Mutational notes on a nanobody against a Domibacillus DUF3942 protein

Target, a DUF3942 domain-containing protein or one domain of it: MEEWKSLLVERVSNIITSKRTTNFEEAALLFEMRFNMLTTEIVEKDASVIKIDRYDGKGASFSILHYQLDLLKTDKAIEVRIGTESNLETIAEVRFENGFAVVEVNTVNKKHYLSEKSIDALFKKAFSVLTKE

Starting nanobody (VHH) binder: QVQLVESGGGLVQPGGSLRLSCAASGIISRNYLMGWYRQAPGKQRELVARSNIYGITYYADSVKGRFTISRDNDKSTVYLQMNSLKPEDTAVYYCNIIEFSSPVFRPTHSWGQGTQVTVSS

Co-folded model of the target and the binder:
Amino acid sequence: MEEWKSLLVERVSNIITSKRTTNFEEAALLFEMRFNMLTTEIVEKDASVIKIDRYDGKGASFSILHYQLDLLKTDKAIEVRIGTESNLETIAEVRFENGFAVVEVNTVNKKHYLSEKSIDALFKKAFSVLTKE
Amino acid sequence: QVQLVESGGGLVQPGGSLRLSCAASGIISRNYLMGWYRQAPGKQRELVARSNIYGITYYADSVKGRFTISRDNDKSTVYLQMNSLKPEDTAVYYCNIIEFSSPVFRPTHSWGQGTQVTVSS
Repeated sequence: MEEWKSLLVERVSNIITSKRTTNFEEAALLFEMRFNMLTTEIVEKDASVIKIDRYDGKGASFSILHYQLDLLKTDKAIEVRIGTESNLETIAEVRFENGFAVVEVNTVNKKHYLSEKSIDALFKKAFSVLTKE
Repeated sequence: QVQLVESGGGLVQPGGSLRLSCAASGIISRNYLMGWYRQAPGKQRELVARSNIYGITYYADSVKGRFTISRDNDKSTVYLQMNSLKPEDTAVYYCNIIEFSSPVFRPTHSWGQGTQVTVSS
């Protein structure tokens, strides 16, 4: 019975985060904080394999070894690209619609609020190659 | 409440150097960002440099190679070494802390009062 309340809190929190995220810089900051949490233990072992780049108002890049997730601001959206520096693929877009930041995954035509959960899913997709045997 | 104590601003000739310091107290989060923003007259406040607690740093393109951010986590203090200063670096420099909380993913900014840096002949 705690599950229903936990789900309610999660869903409302996602909506609040989405509504508070109004531009590229705020979105990039949310990605950065999730990336920092994801990589805490890796940085403790060897910080040199982790890289963050920011291009004020236009782009951000989050790398583990040679794999990366990039954010690119365009006229209409923020493109989320993953892969390697020389071979990036757009997998989703962040758009600002009706006062909310939403993530649309290119191949499924589904929209989600931009949130901790949706950002973690994008990082999982970007770095899952490193977890496969 | 996070409290920020800034120092190190001033007047300097082009090509000179300054070192800014910012000591923070009252930080609750274990994972926070410390850094520097600046605002020149008539312009929007912009990021200059930022560091996480593990020493991952990044810089605005306009200062790369000239400015170095460093931090002392034991003292919750961040430094900005500014070398090869140019007139376009003239601005009020603000120390900034960004904390995150859970379950609500919300960055919370704390700002210093700012310190003036003037680069002029």

Residues are numbered sequentially along each chain, not by an antibody scheme. All structures and effects on binding were computed rather than measured.

The site was largely helical. The binder's CDR1 and CDR3 lay against target Leu29 and Met33, with CDR3 extending to Arg20 and Glu116. CDR2 covered target Glu32, Thr40, Val43 and a strand bearing Ile50, Ile52 and Arg54. Each variant was compared with the best design so far, called the parent sequence.

1. Tyr54→Asn in CDR2, with Val104→Asp and Pro107→Leu in CDR3, rendered the binder more potent in the prediction. Tyr54 had packed against target Thr40, Val43 and Glu44; Asn54 gave up Glu44 but hydrogen-bonded to Thr40 and the Asn36 backbone. Where Val104 had only grazed the target, Asp104 formed a salt bridge and a backbone hydrogen bond with Arg20. Leu107 kept proline's contact with target Leu29 and added Glu26. This variant alone could not apportion the credit, and all three mutations entered the parent sequence.

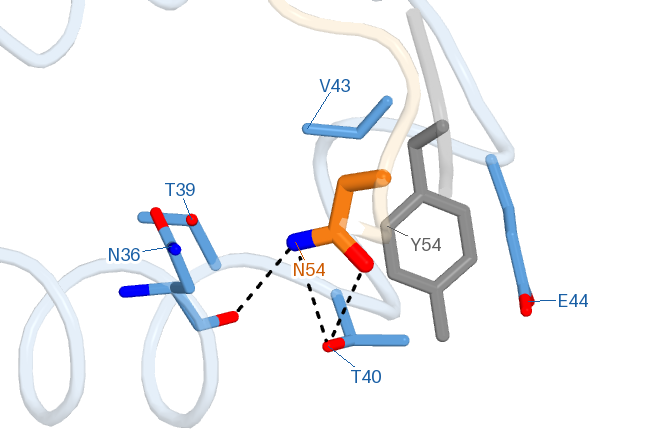
Tyr54→Asn beside target Asn36, Thr40, Val43 and Glu44, with the old side chain gray, the new one orange and target residues blue. In every panel, a dashed line is a polar contact in that particular model; the text goes by what most predictions agree on, which may be fewer bonds.

2. Judged against the parent sequence, Asn31→Leu in CDR1 conferred diminished predicted binding. Leucine packed against target Met33, which asparagine had only brushed, and against Met37. However, hydrogen bonds from binder Ser102 to target Glu116 and from the Asp104 backbone to target Arg20 disappeared, perhaps outweighing the added packing. Asn31 stayed.

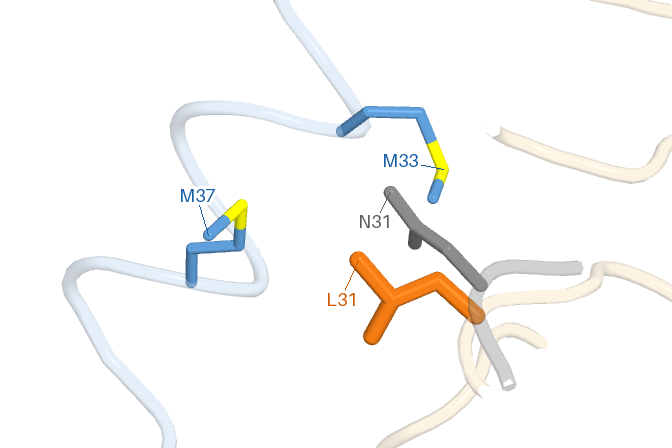
Asn31→Leu with target Met33 and Met37.

3. The binder was changed by the reversion Asn54→Tyr, and what followed for modelled binding was impairment. Tyrosine still lay against target Thr40 and Val43 but lacked the hydrogen bonds to Thr40 and the Asn36 backbone. This isolated Asn54 as a useful part of the first variant, and it was retained.

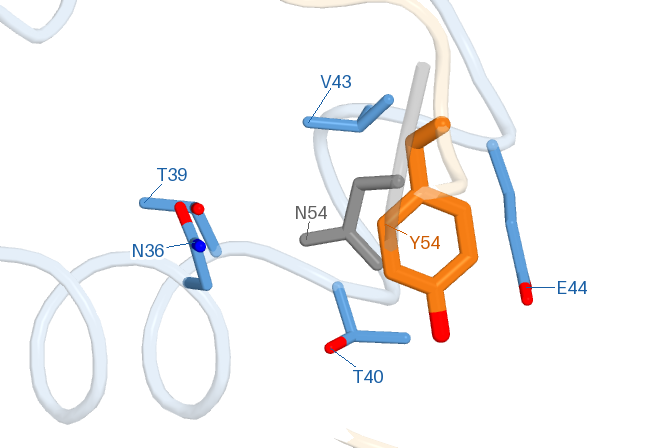
Asn54→Tyr among target Asn36, Thr40, Val43 and Glu44.

4. For the binder carrying Asn54→Thr, predicted association was disfavored relative to the parent sequence. Threonine likewise kept the packing on target Thr40 and Val43 and lost the hydrogen bonds. Being small and polar was apparently insufficient without the reach and geometry of an amide. Asn54 remained.

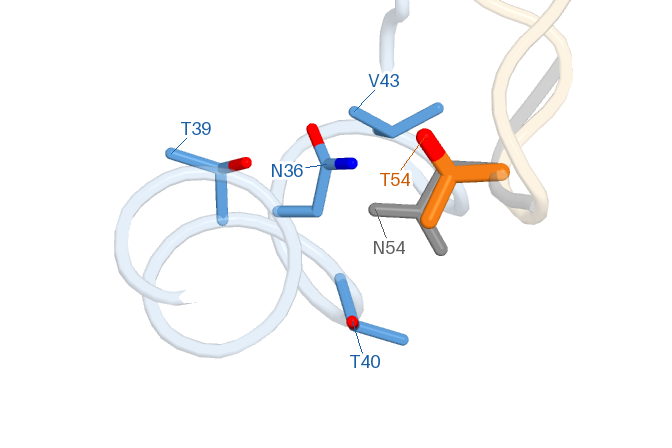
Asn54→Thr near target Asn36, Thr40 and Val43.

5. Leu33→Trp in CDR1, Ile56→Trp in CDR2 and Asp104→Gln in CDR3 rendered the binder far less potent in the prediction. Leu33 had rested on target Glu32 and Met33, Ile56 on Val43, Ile50 and Ile52, and Asp104 had paired with Arg20. The variant could not be placed reliably on the target, so its contacts were unknown. Crowding by the tryptophans or loss of the charge were possible causes, and all three mutations were dropped.

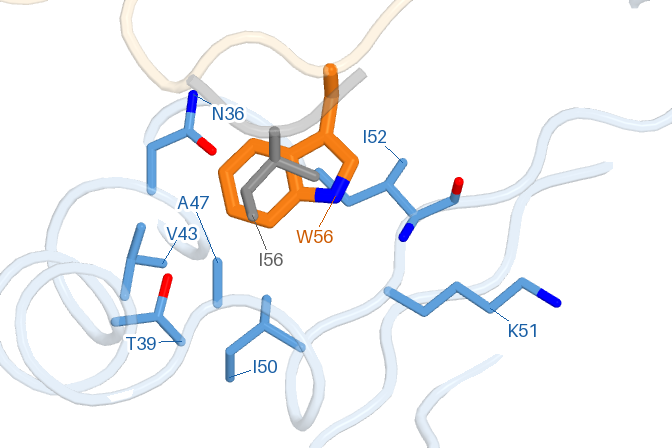
Ile56→Trp with target Val43, Ala47, Ile50 and Ile52.

6. Against the parent sequence, Asn52→Leu in CDR2 conferred greatly diminished predicted binding. Leucine packed on target Asn36 and Ile52 but could not reproduce asparagine's hydrogen bond to Asn36. Neighboring binder Asn54 gained a bond to Asn36 while losing the one to Thr40, suggesting that the two asparagines worked as a polar network. Asn52 was kept.

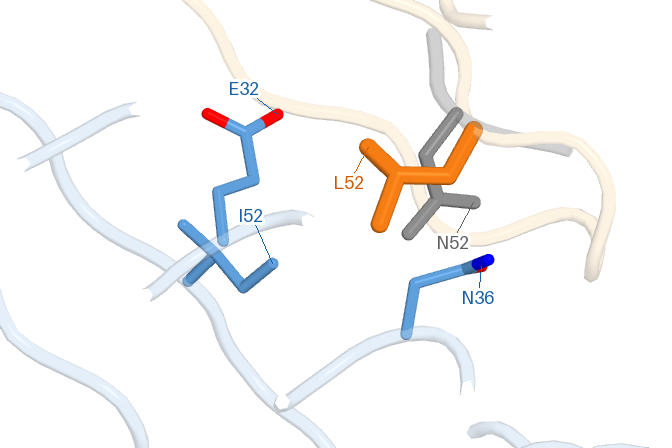
Asn52→Leu beside target Glu32, Asn36 and Ile52.

7. The binder was changed by Leu107→Asp, with severe impairment of computed binding. Leucine had packed against target Glu26 and Leu29, whereas aspartate made only marginal contact with Leu29. A carboxylate probably suited neither that nonpolar side chain nor the nearby acid. Leu107 stayed.

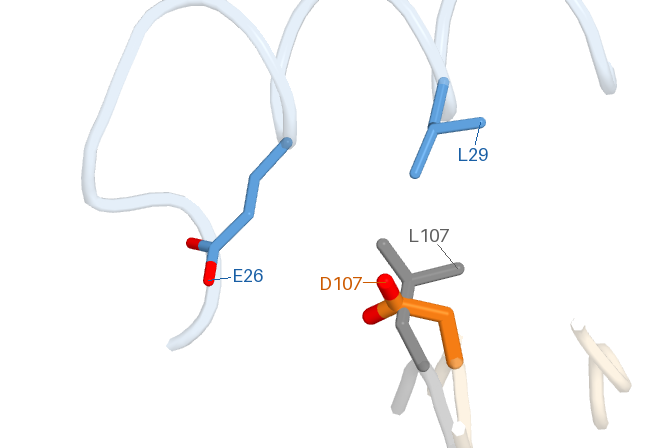
Leu107→Asp with target Glu26 and Leu29.

8. For the binder carrying Phe100→Tyr in CDR3, predicted association was favored over the parent sequence. The ring kept its place on target Leu30 and Met33 and extended its packing to Arg34 and Met37, while tyrosine also hydrogen-bonded to Arg34 and Glu116. The added hydroxyl seemed to suit the polar rim of a hydrophobic patch. Tyr100 was carried forward.

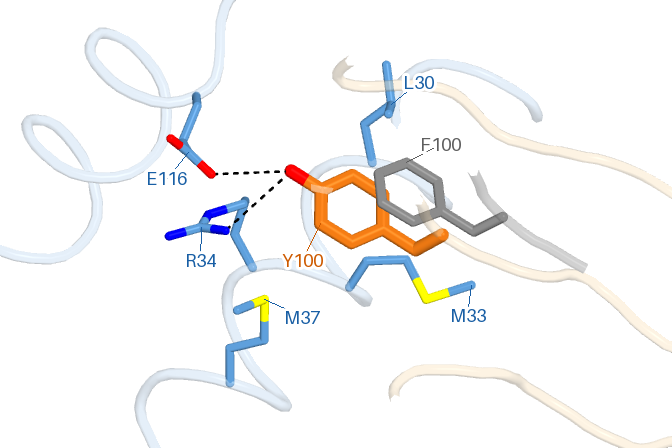
Phe100→Tyr among target Leu30, Met33, Arg34, Met37 and Glu116.

9. Glu99→Ile, Phe105→Leu and Arg106→Trp, all in CDR3, rendered the binder less potent in the model. Position 99 hardly met target Met33 with either side chain. Phe105 had covered target Thr17, Leu30, Ser115, Glu116 and Ile119, while leucine reached only Ser13 and Glu116. Trp106 removed a like-charge pairing with target Arg20 and added packing on Thr21 and Glu26. The reduced coverage at 105 may have cost more than this gained, but no mutation was isolated and none was kept.

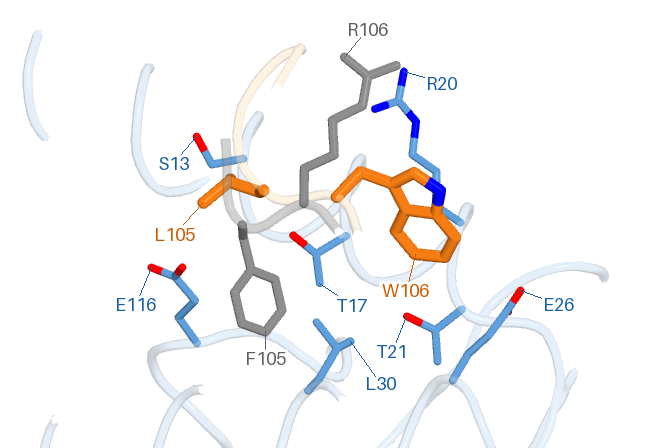
Phe105→Leu and Arg106→Trp near target Ser13, Thr17, Arg20, Glu26, Leu30 and Glu116.

10. Judged against the parent sequence, Leu107→Gly conferred sharply diminished predicted binding. In this parent, leucine lay on target Leu29, Leu30 and Met33; with glycine, no dependable bound arrangement emerged. Glycine may also have loosened the loop, but together with the aspartate result this suggested a need for nonpolar bulk. Leu107 was retained.

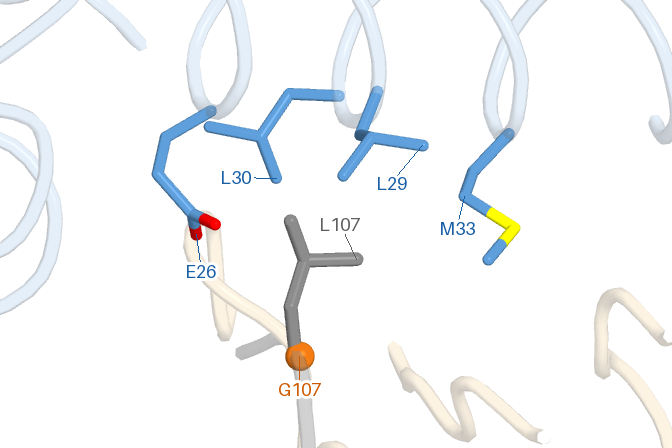
Leu107→Gly, overlaid on the parent's pose, with target Glu26, Leu29, Leu30 and Met33.

11. The binder was changed by Ile56→Arg, and predicted binding was impaired. Arginine hydrogen-bonded to the backbone of target Ala47 and Ile50 but abandoned isoleucine's packing on Val43, Ile50 and Ile52. Binder Asn52 also lost its hold on target Asn36. The new bonds apparently did not repay the loss of an aliphatic fit, and Ile56 stayed.

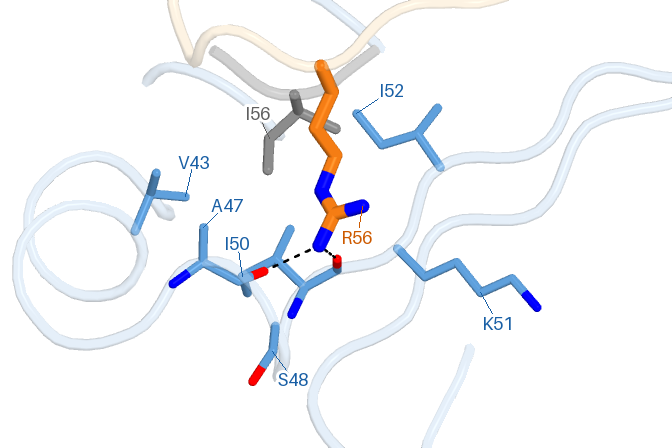
Ile56→Arg beside target Val43, Ala47, Ile50 and Ile52.

12. For the binder carrying Ser102→Arg in CDR3, modelled association was on par with the parent sequence. Serine's hydrogen bond to target Glu116 gave way to a salt bridge and packing, but the new positive charge also sat near target Arg34. Attraction and repulsion may have cancelled. Ser102 remained.

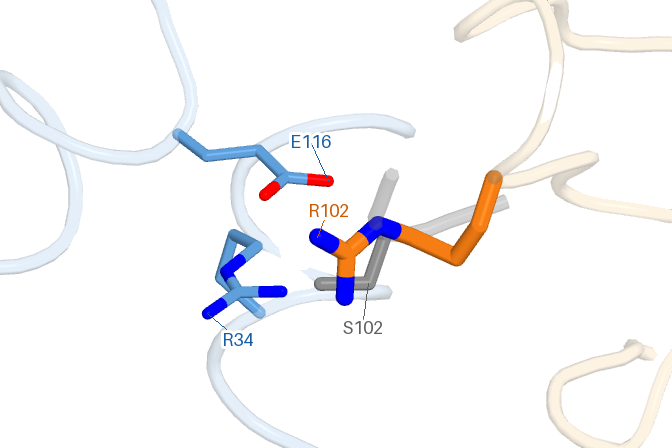
Ser102→Arg with target Arg34 and Glu116.

13. Arg50→His in CDR2 rendered the binder neither more nor less potent in the prediction. Histidine avoided arginine's like-charge approach to target Arg54 but only skimmed Leu29, and binder Tyr100 lost its hydrogen bond to target Glu116. These changes may have offset one another, or mattered little. Arg50 was left in place.

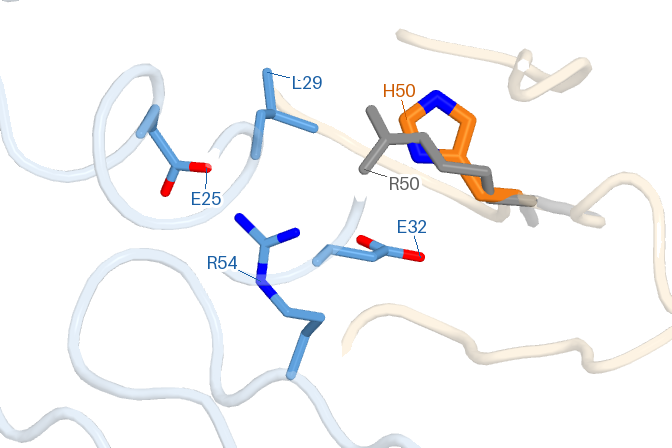
Arg50→His near target Glu25, Leu29, Glu32 and Arg54.

14. Relative to the parent sequence, Phe105→Lys conferred improved predicted binding. Lysine gave up most of the ring's broad packing but lay against target Ile16 and Glu116, formed a salt bridge with Glu116 and made a backbone hydrogen bond to Arg20. Polar pairing seemed to more than replace the aromatic surface, something the earlier leucine could not offer through its side chain. Lys105 joined the parent sequence.

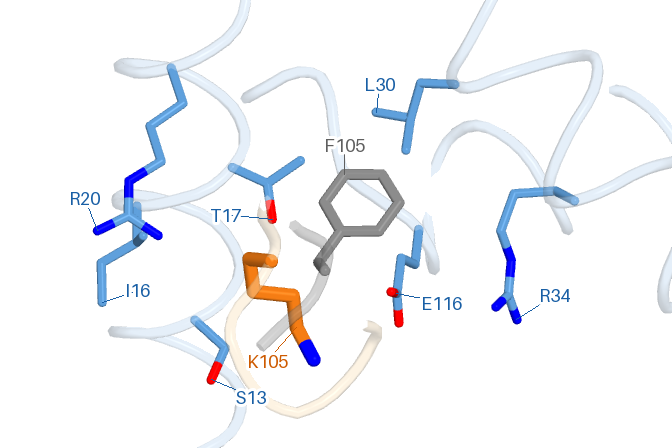
Phe105→Lys among target Ile16, Thr17, Arg20, Leu30 and Glu116.

15. The binder was changed by Tyr100→Asn, and a large impairment of predicted binding followed. Asparagine still touched target Met33 and hydrogen-bonded to Glu116, but no longer packed on Leu30 or Glu116. The binder's Arg50 salt bridge to target Glu32 and Lys105 backbone bond to target Arg20 also vanished. The hydrogen bond apparently could not stand in for the ring, and Tyr100 was kept.

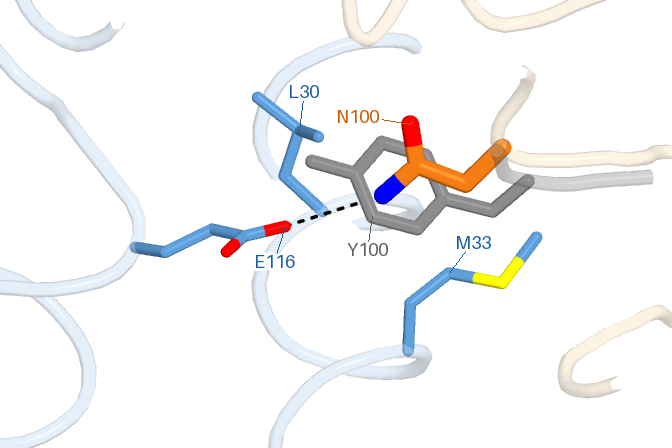
Tyr100→Asn with target Leu30, Met33 and Glu116.

16. For the binder carrying Leu33→Phe, Tyr58→Ser and Tyr59→Phe, predicted association was strongly disfavored. Phe33 added target Leu29 to leucine's contacts, although binder Asn31 lost its contact with target Met37 and its bond to the Met33 backbone. In CDR2, Ser58 forfeited tyrosine's hydrogen bond to target Glu32 and its packing on Glu32, Ile52 and Arg54, while position 59 remained peripheral. Losing Tyr58 was a plausible cause, but it was not tested alone. None of the three was adopted.

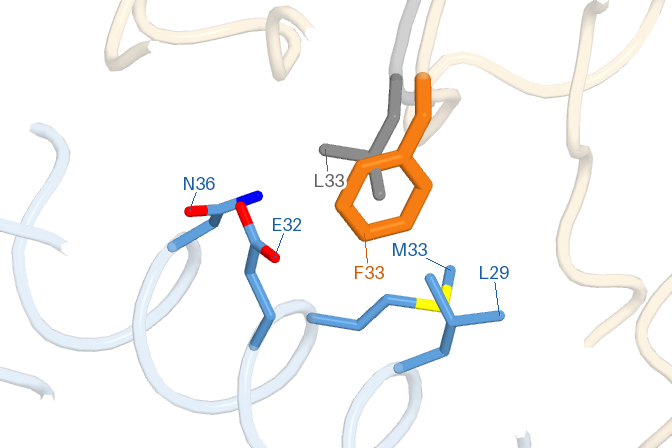
Leu33→Phe beside target Leu29, Glu32, Met33 and Asn36.

The best design was variant 14, carrying Tyr54→Asn, Phe100→Tyr, Val104→Asp, Phe105→Lys and Pro107→Leu. Its interface was modelled with confidence, and its predicted binding was far better than that of the starting binder.

Final sequence: QVQLVESGGGLVQPGGSLRLSCAASGIISRNYLMGWYRQAPGKQRELVARSNINGITYYADSVKGRFTISRDNDKSTVYLQMNSLKPEDTAVYYCNIIEYSSPDKRLTHSWGQGTQVTVSS

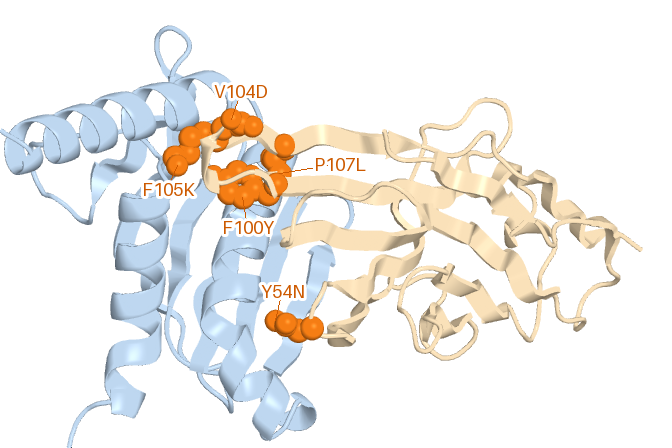
The final complex, with the target pale blue, the binder pale orange and side chains that differ from the start as orange spheres.

The predictions favored nonpolar cover over target Leu29, Leu30 and Met33, supplied by binder Leu107 and a ring at 100, where tyrosine could also reach target Glu116. In CDR2 they favored asparagines at 52 and 54 to hydrogen-bond with target Asn36 and Thr40, and aliphatic Ile56 against target Val43, Ile50 and Ile52. At binder position 105 they favored lysine paired with target Glu116. Binder Asp104 near target Arg20, Leu33 on target Met33 and Tyr58 across target Glu32 and Arg54 were worth retaining, though each was changed only in combination. Positions 50 and 102 tolerated the substitutions tried.

The predictions argued against leucine at binder position 31 or 52, tyrosine or threonine at 54, arginine at 56, loss of the ring at 100, and aspartate or glycine at 107. Overall, they favored hydrophobic side chains on the target's hydrophobic patches, with well-placed polar partners around their edges.